Side-chain changes in a minibinder for a TY-Chap domain protein

The target was a TY-Chap central domain-containing protein from Actinomycetes, possibly a single domain of it: MSHERLRRQVEAILDSNGMSWVAHESGYSLRFASAIVHVLVTEWGRQTVIQIRSDVLRDVAAEPSVVVDEVNELNCETTFGRWAYYRNDRLIVLEYDLLADHLQEAELMVALVRLARWADSKDDALAEKLGGKRAIE

The starting binder was an 86-residue miniprotein: RKRIYLVAIKNDEERERMIALVEKYGFRLVSVSPSGRILTFEKGGAEAQITKLKGLISAILRIPVEADMDDFLDETAENYQMLPLN

Predicted complex (target, then binder):
């Protein structure tokens, strides 16, 4: 599947679900609830991948070891996706990857909605405990 | 009480133009993350944070609702796709 066809498919799915998105060279950004969500089209080895990413907490203030412990605990509770702390950017993200070759609308929308709601459910507590700014703050 | 926007930035050339645009309107660079991925600019209570991570380049603008930044926002919207976040 060409990246152009895949991009049109992603756009159509987002449009049919009422999402307002803006395009980048690598993908799309949108707001869902109080989360900022990015939908990236990229490569992993020989596979085309759609990565859904929310930048959950910026300017994290706590010591890196404290943040890493908290992120590990979050990952222990997370069914799909992964939490990551980019230490050199003081940025906590929540990510999920999909194989694009067999992408279905339900698969994309369930992943997007669940990731965004999960990020939103944790952002206040993370900001209070670790310091920093939530996505819409 | 801030107006918050996401700015889609397509490539490195547009990123450099966005940097020039924020500086034109009086923002000053106040930090660069150790990785270089995140640039933070400030002007009074307003903030512009330009991020490049995993190939996606964006800016988050946080503009106090009472700040006189309409010219900046208008010029940004003329040159970039913007998504209001609140």
């Amino acid at each position: 599947m060409s990246h152009e066809r895949l991009r049109r498919q992603v756009e159509a799915i987002l449009d049919s679900n009422g999402m307002s998105w803006v395009a980048h060279e690598s993908g799309y950004s949108l707001r869902f609830a109080s989360a900022i969500v990015h939908v990236l089209v990229t490569e992993w080895g020989r596979q085309t991948v759609i990565q859904i990413r929310s930048d959950v907490l910026r300017d994290v203030a706590a010591e890196p070891s404290v943040v890493v412990d908290e992120v590990n605990e979050l990952n222990c509770e997370t069914t799909f996706g992964r939490w990551a702390y980019y230490r050199n950017d003081r940025l906590i993200v929540l990510e999920y990857d999909l194989l694009a070759d067999h992408l279905q609308e339900a698969e994309l929308m369930v992943a997007l909605v669940r990731l965004a709601r999960w990020a939103d459910s944790k952002d206040d507590a993370l900001a209070e405990k670790l310091g920093g700014k939530r996505a819409i703050e | 009480r801030k107006r918050i926007y996401l700015v889609a930035i397509k490539n490195d050339e547009e990123r450099e133009r966005m940097i020039a645009l924020v500086e034109k309107y009086g923002f000053r660079l106040v930090s660069v993350s150790p990785s270089g991925r995140i640039l933070t600019f400030e002007k009074g209570g307003a903030e512009a944070q330009i991020t490049k991570l995993k190939g996606l380049i964006s800016a988050i603008l946080r503009i106090p609702v009472e700040a006189d930044m309409d010219d900046f926002l208008d010029e940004t919207a003329e040159n970039y796709q913007m998504l209001p976040l609140n």

The site lay across several target strands and their adjoining loops. Binder residues G55 and I57 made backbone hydrogen bonds to target S26 and H24, while L56 between them rested on target H24, H38 and L40. A binder loop carrying S33, P34, S35 and R37 met target N88 and D89. Elsewhere, binder I4 lay against I136 and E137 at the end of the target chain, and binder L83 against target S20, V22 and L30.

All structures and changes in binding were computed, not measured. Each design was made from, and compared with, the best one so far, called the parent.

P34K and I60V together were predicted to improve binding. The lysine kept proline's packing against target N88 and added a backbone-to-backbone hydrogen bond with it. Proline lacks an amide hydrogen and restricts the chain, so replacing it may have let the loop settle better. Position 60 only grazed the target, at I36 before and A135 afterward. Neither change was tested alone, and both were carried forward in the new parent.

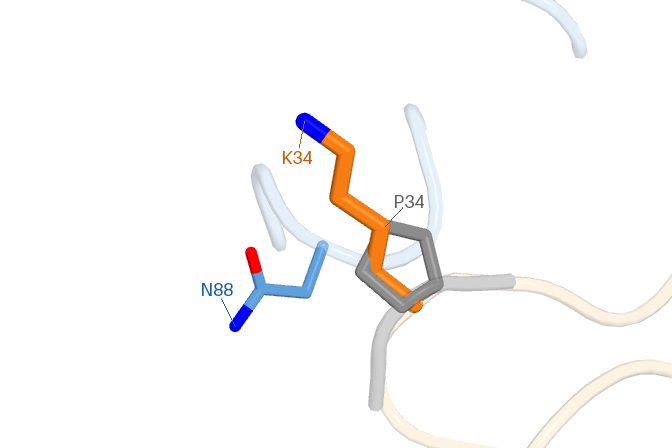
P34K beside target N88, with the old side chain gray, the new one orange and the target blue. Only one of the repeated predictions is pictured each time, with dashes for its possible hydrogen bonds; the discussion ignores those that don't recur across predictions.

The variant with R37Y and G55L was expected to bind far less strongly, and the prediction gave it no reliable position on the target. In the parent, binder R37 formed a salt bridge with target D89, and G55 bonded through its backbone to target S26. Tyrosine could not supply the charge, and leucine may have strained a turn suited to glycine. The parent was kept.

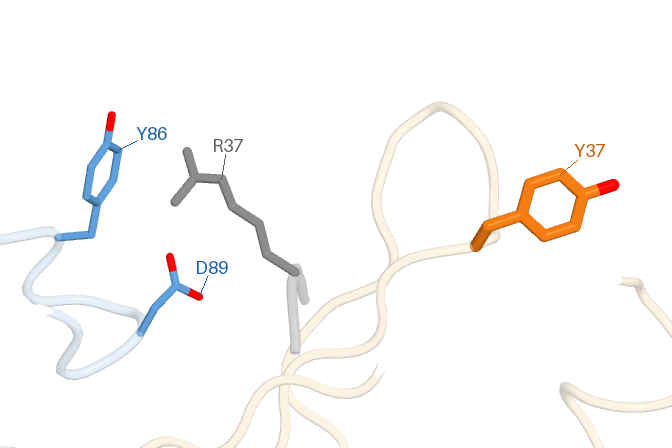
R37Y laid onto the parent's pose, with target Y86 and D89.

S33T yielded a binder predicted to grip about as firmly as the parent. Threonine retained a hydroxyl and, like serine, both hydrogen-bonded to and packed against target D89. Nearby, binder S35 gained contact with target N88. The extra methyl group seemed tolerated but brought no advantage, and was not adopted.

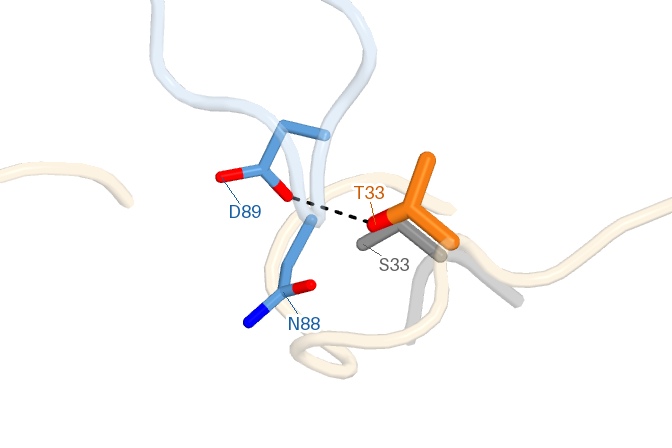
S33T with target N88 and D89.

Predicted binding after S35L was greatly reduced, with no dependable arrangement of the complex. Binder S35 had hydrogen-bonded to target D89. Leucine removed the hydroxyl and put a larger, nonpolar group beside a carboxylate, so both the lost bond and crowding were plausible causes. Serine stayed.

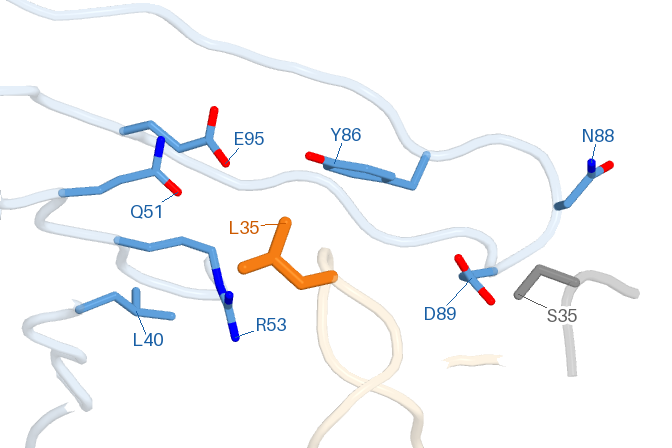
S35L laid onto the parent's pose, among target residues including R53, Y86, N88 and D89.

Q49P with S58A was predicted to weaken binding severely, leaving the binder's placement uncertain. In the parent, Q49 barely reached target R58, and S58 only brushed target H24 and H38, so lost contacts explained little. Both sat in binder strands, where proline in particular can disrupt backbone hydrogen bonding. Damage to the fold was therefore possible, and the pair was discarded.

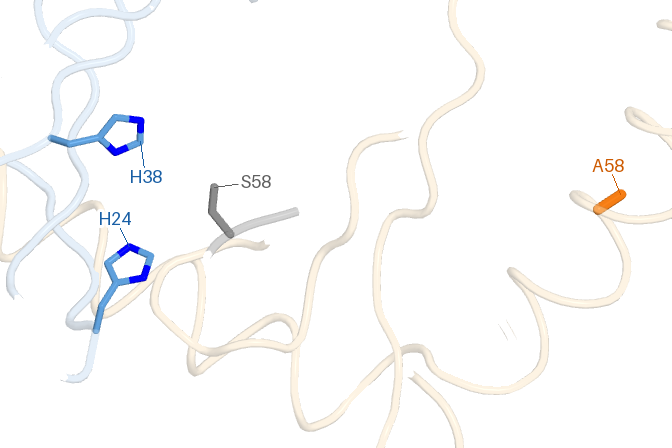
S58A laid onto the parent's pose, with target H24 and H38.

The I57Q variant was expected to bind about as strongly as the parent, which remained in place. Both residues made the same backbone hydrogen bond to target H24. Because that bond belonged to the main chain, it could apparently survive the exchange of a nonpolar side chain for a polar one.

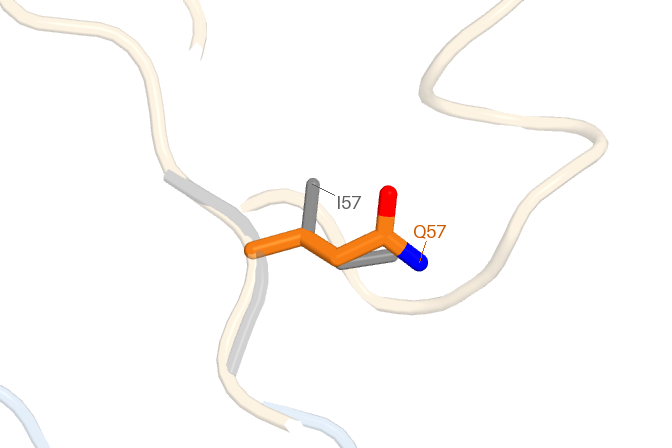
I57Q, with no target residue near enough to be drawn.

R37Y on its own gave a binder predicted to grip less firmly. Arginine's packing and salt bridge with target D89 vanished, and tyrosine found no steady partner. A new contact between binder L85 and target I136 evidently did not compensate, and R37 was retained. The setback was smaller than with G55L included, suggesting that replacing the glycine had done harm of its own.

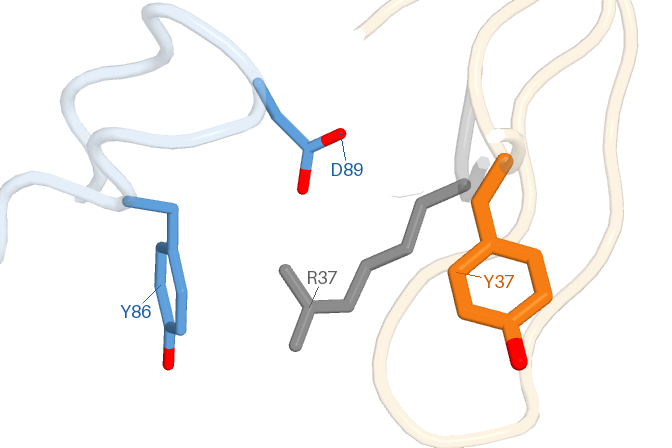
R37Y with target Y86 and D89.

Binding after S58N appeared essentially unchanged in the prediction. Asparagine, like serine, made only glancing contact with target H24 and H38. This strand position seemed to have room for a slightly larger polar group but little use for it, and the change was not kept.

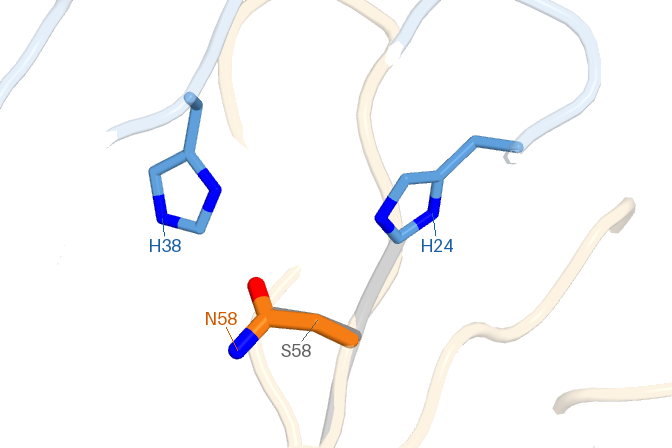
S58N with target H24 and H38.

L6I was predicted to leave binding much as it was. Both isomers packed against target S29, so the position of the branch seemed to matter little. Binder L83 gained contact with target W21, and L85 with target R31, without evident benefit. The parent stood.

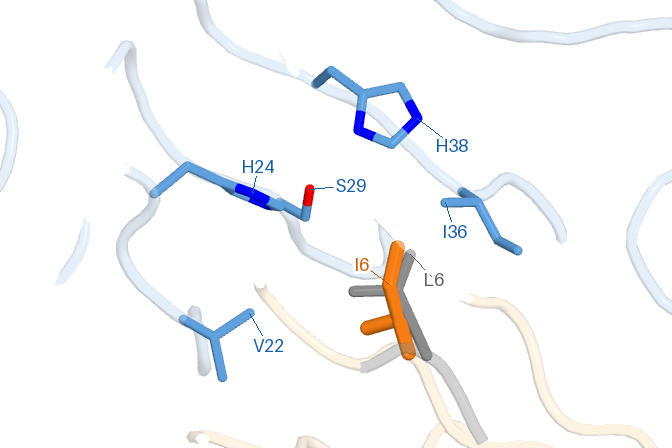
L6I with target S29 and nearby V22, H24, I36 and H38.

The L85W variant was predicted to bind less strongly. Leucine in this binder loop had packed on target I36. Tryptophan spread over target R31, S34, A35, I36 and I136, with hydrogen bonds to R31 and the backbone of A33, while binder L6, L83 and P84 also gained contacts. The contacts did not explain the decline, and showed that a wider interface need not be predicted to bind better. Leucine was retained.

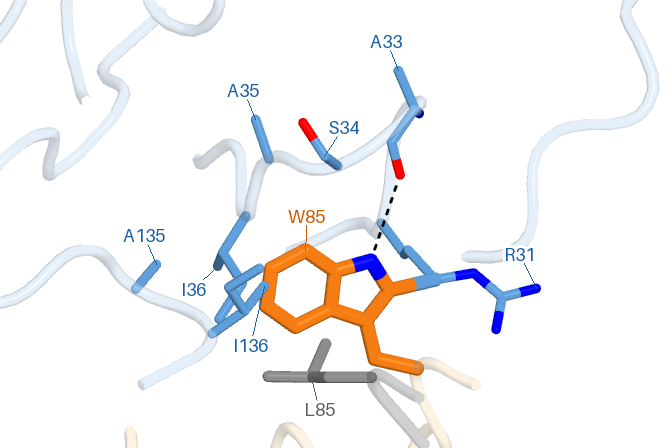
W85 from the L85W change, with target residues including R31, A33, I36 and I136.

I4N produced a binder predicted to grip more firmly. In the parent, the isoleucine on the binder's first strand packed on target I136. Asparagine kept that contact, reached target E137 and hydrogen-bonded to its backbone, while binder R62 gave up its own bond to that backbone. Binder K2 gained a salt bridge with E137 and L85 touched target R31, although binder E47 now lay near E137's like charge. An amide probably suited the exposed polar atoms of the chain end better than a hydrocarbon did. This design became the parent.

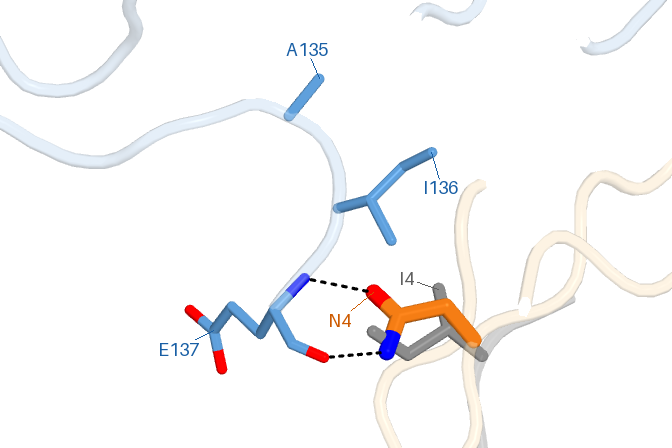
I4N with target A135, I136 and E137.

With N4P and L6A, predicted binding fell sharply. Proline still touched target I136 but lost the packing and hydrogen bond with E137, and the salt bridge from binder K2 went too. Alanine made no steady contact where leucine had met target S29. Binder R62 regained its bond to the E137 backbone, but the first strand had apparently lost too much of its hold. The two effects could not be separated, and neither change was kept.

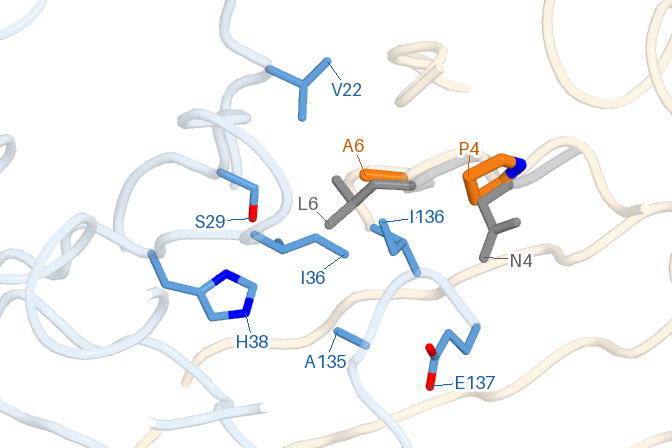
N4P and L6A, with target residues including S29, I136 and E137.

R37K with M82H was predicted to leave binding about the same. Lysine still packed on target D89, though without the salt bridge, and binder S35 lost a backbone hydrogen bond to target N88. Position 82 barely met target V22 with either residue. Set beside R37Y, this suggested that a flexible, positive side chain in contact with D89 mattered more than the salt bridge itself. The parent was unchanged.

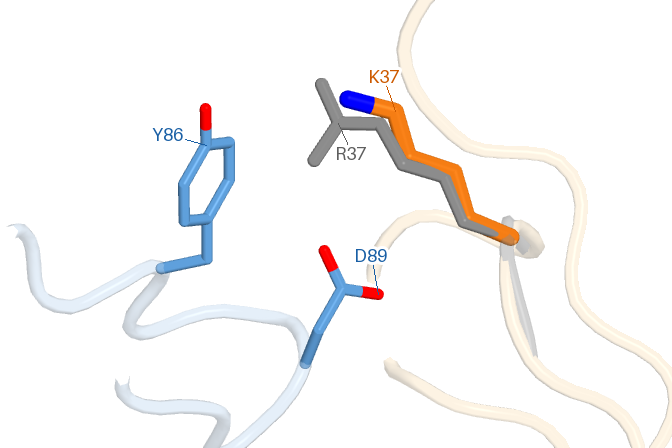
R37K with target Y86 and D89.

The variant carrying K34M and V60F was expected to bind much less strongly and was dropped. Methionine preserved lysine's packing and backbone hydrogen bond with target N88. Phenylalanine pressed on target I36, which valine had only grazed. Binder N86 lost its bond to the backbone of target E137, and binder E47 approached the like-charged target D59. The ring may have crowded the interface, but loss of the lysine's charge could also have contributed.

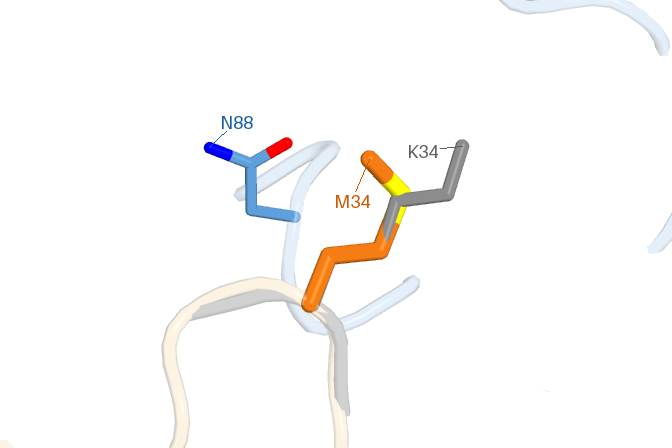
K34M with target N88.

K10R and L83T yielded a binder predicted to grip less firmly. Position 10 scarcely touched target E25 before or after. Leucine 83 had covered target S20, V22 and L30, whereas threonine reached only V22, and binder L85 lost contact with target R31. The shorter, more polar residue on this largely nonpolar patch was the likelier cause, though it was not tested alone. The parent was kept.

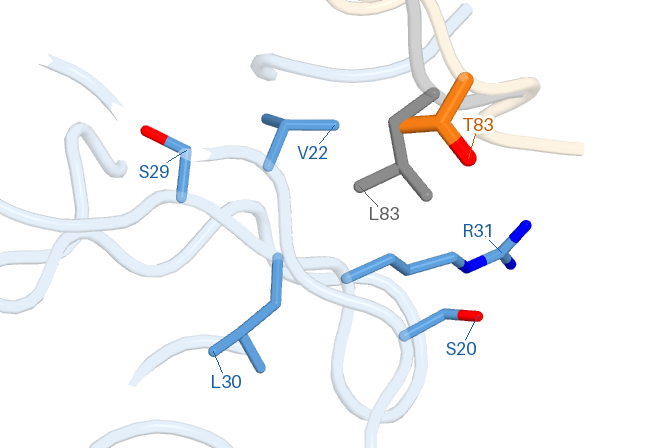
L83T with target residues including S20, V22 and L30.

Predicted binding after L56V was reduced. Valine touched the same target residues as leucine, H24, H38 and L40, but binder A8 lost contact with target H24 and L83 with target V22, while L6 gained target I36. The shorter side chain may have filled the space less well and shifted the surrounding packing. Leucine stayed.

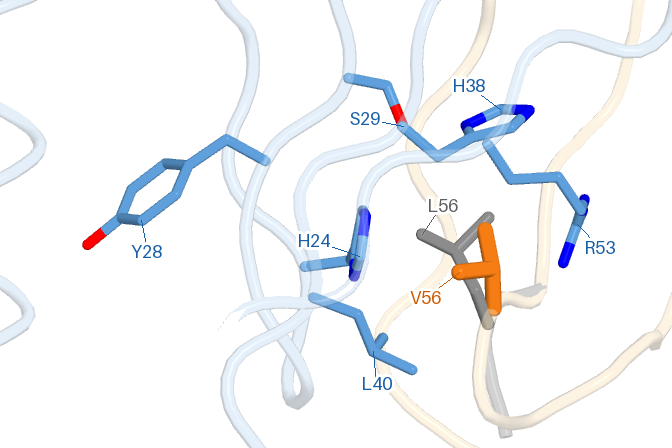
L56V with target residues including H24, H38 and L40.

E47S was predicted to make little difference to binding and was not adopted. Glutamate had formed a salt bridge with target R58 while lying near the like charge of target E137; serine had no steady contact. Binder Q49 and T51 gained hydrogen bonds to target D59 and R58, and I38 met target L91. Against this, binder K2 lost its salt bridge and N4 its packing with E137, and R62 its packing with R58. Gains and losses may have roughly cancelled.

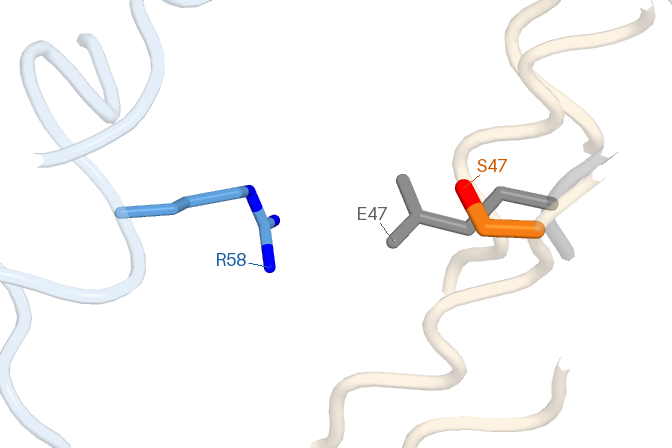
E47S with target R58.

The variant with L56H and N86F was predicted to bind far less strongly and was set aside. Histidine kept the packing on target H24, H38 and L40 and added hydrogen bonds to target S26 and H38, but neighboring binder I57 lost its backbone bond to H24. Phenylalanine gave up asparagine's packing on target I136 and its bond to the E137 backbone, barely reaching target R31 instead. Binder N4 also lost packing on E137. Either change could have been responsible, since both regions were disturbed.

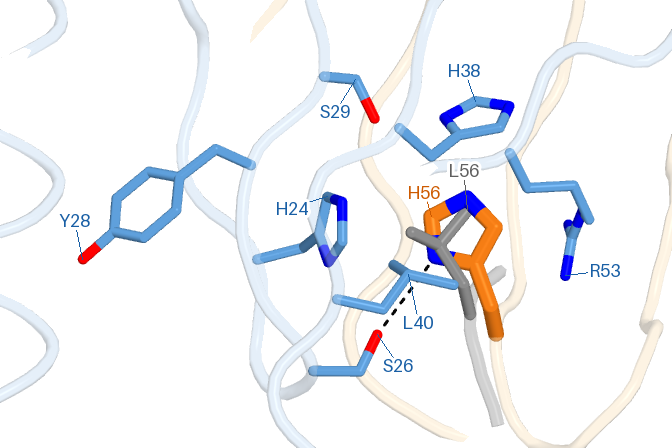
L56H with target residues including H24, S26, H38 and L40.

The best design overall carried I4N, P34K and I60V. It was predicted to bind far better than the starting binder, with a confidently modelled interface: RKRNYLVAIKNDEERERMIALVEKYGFRLVSVSKSGRILTFEKGGAEAQITKLKGLISAVLRIPVEADMDDFLDETAENYQMLPLN

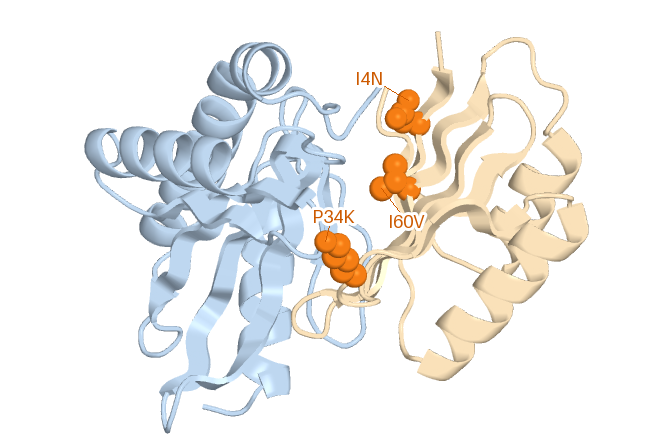
The final complex, with the target pale blue, the binder pale orange and the side chains that differ from the start as orange spheres.

The predictions favored a binder that matched each part of this target with different chemistry. At target D89, they favored small hydroxyl-bearing residues at binder positions 33 and 35 and arginine or lysine at 37. Lysine at 34, beside target N88, was favored in combination with valine at 60. At the target's chain end, asparagine was preferred to isoleucine at binder position 4, supported by K2 and N86. Leucine was favored at 56, over target H24, H38 and L40, and probably at 83, over target V22 and L30, with G55 and the backbone of residue 57 bonding to target S26 and H24.

Binder positions 6, 47, 57 and 58 tolerated the single changes tried. The predictions disfavored leucine at 35, tyrosine at 37, valine at 56 and tryptophan at 85. Less certainly, since these came paired with other changes, they argued against proline in the binder's strands, replacement of G55, and aromatic rings at 56, 60 or 86.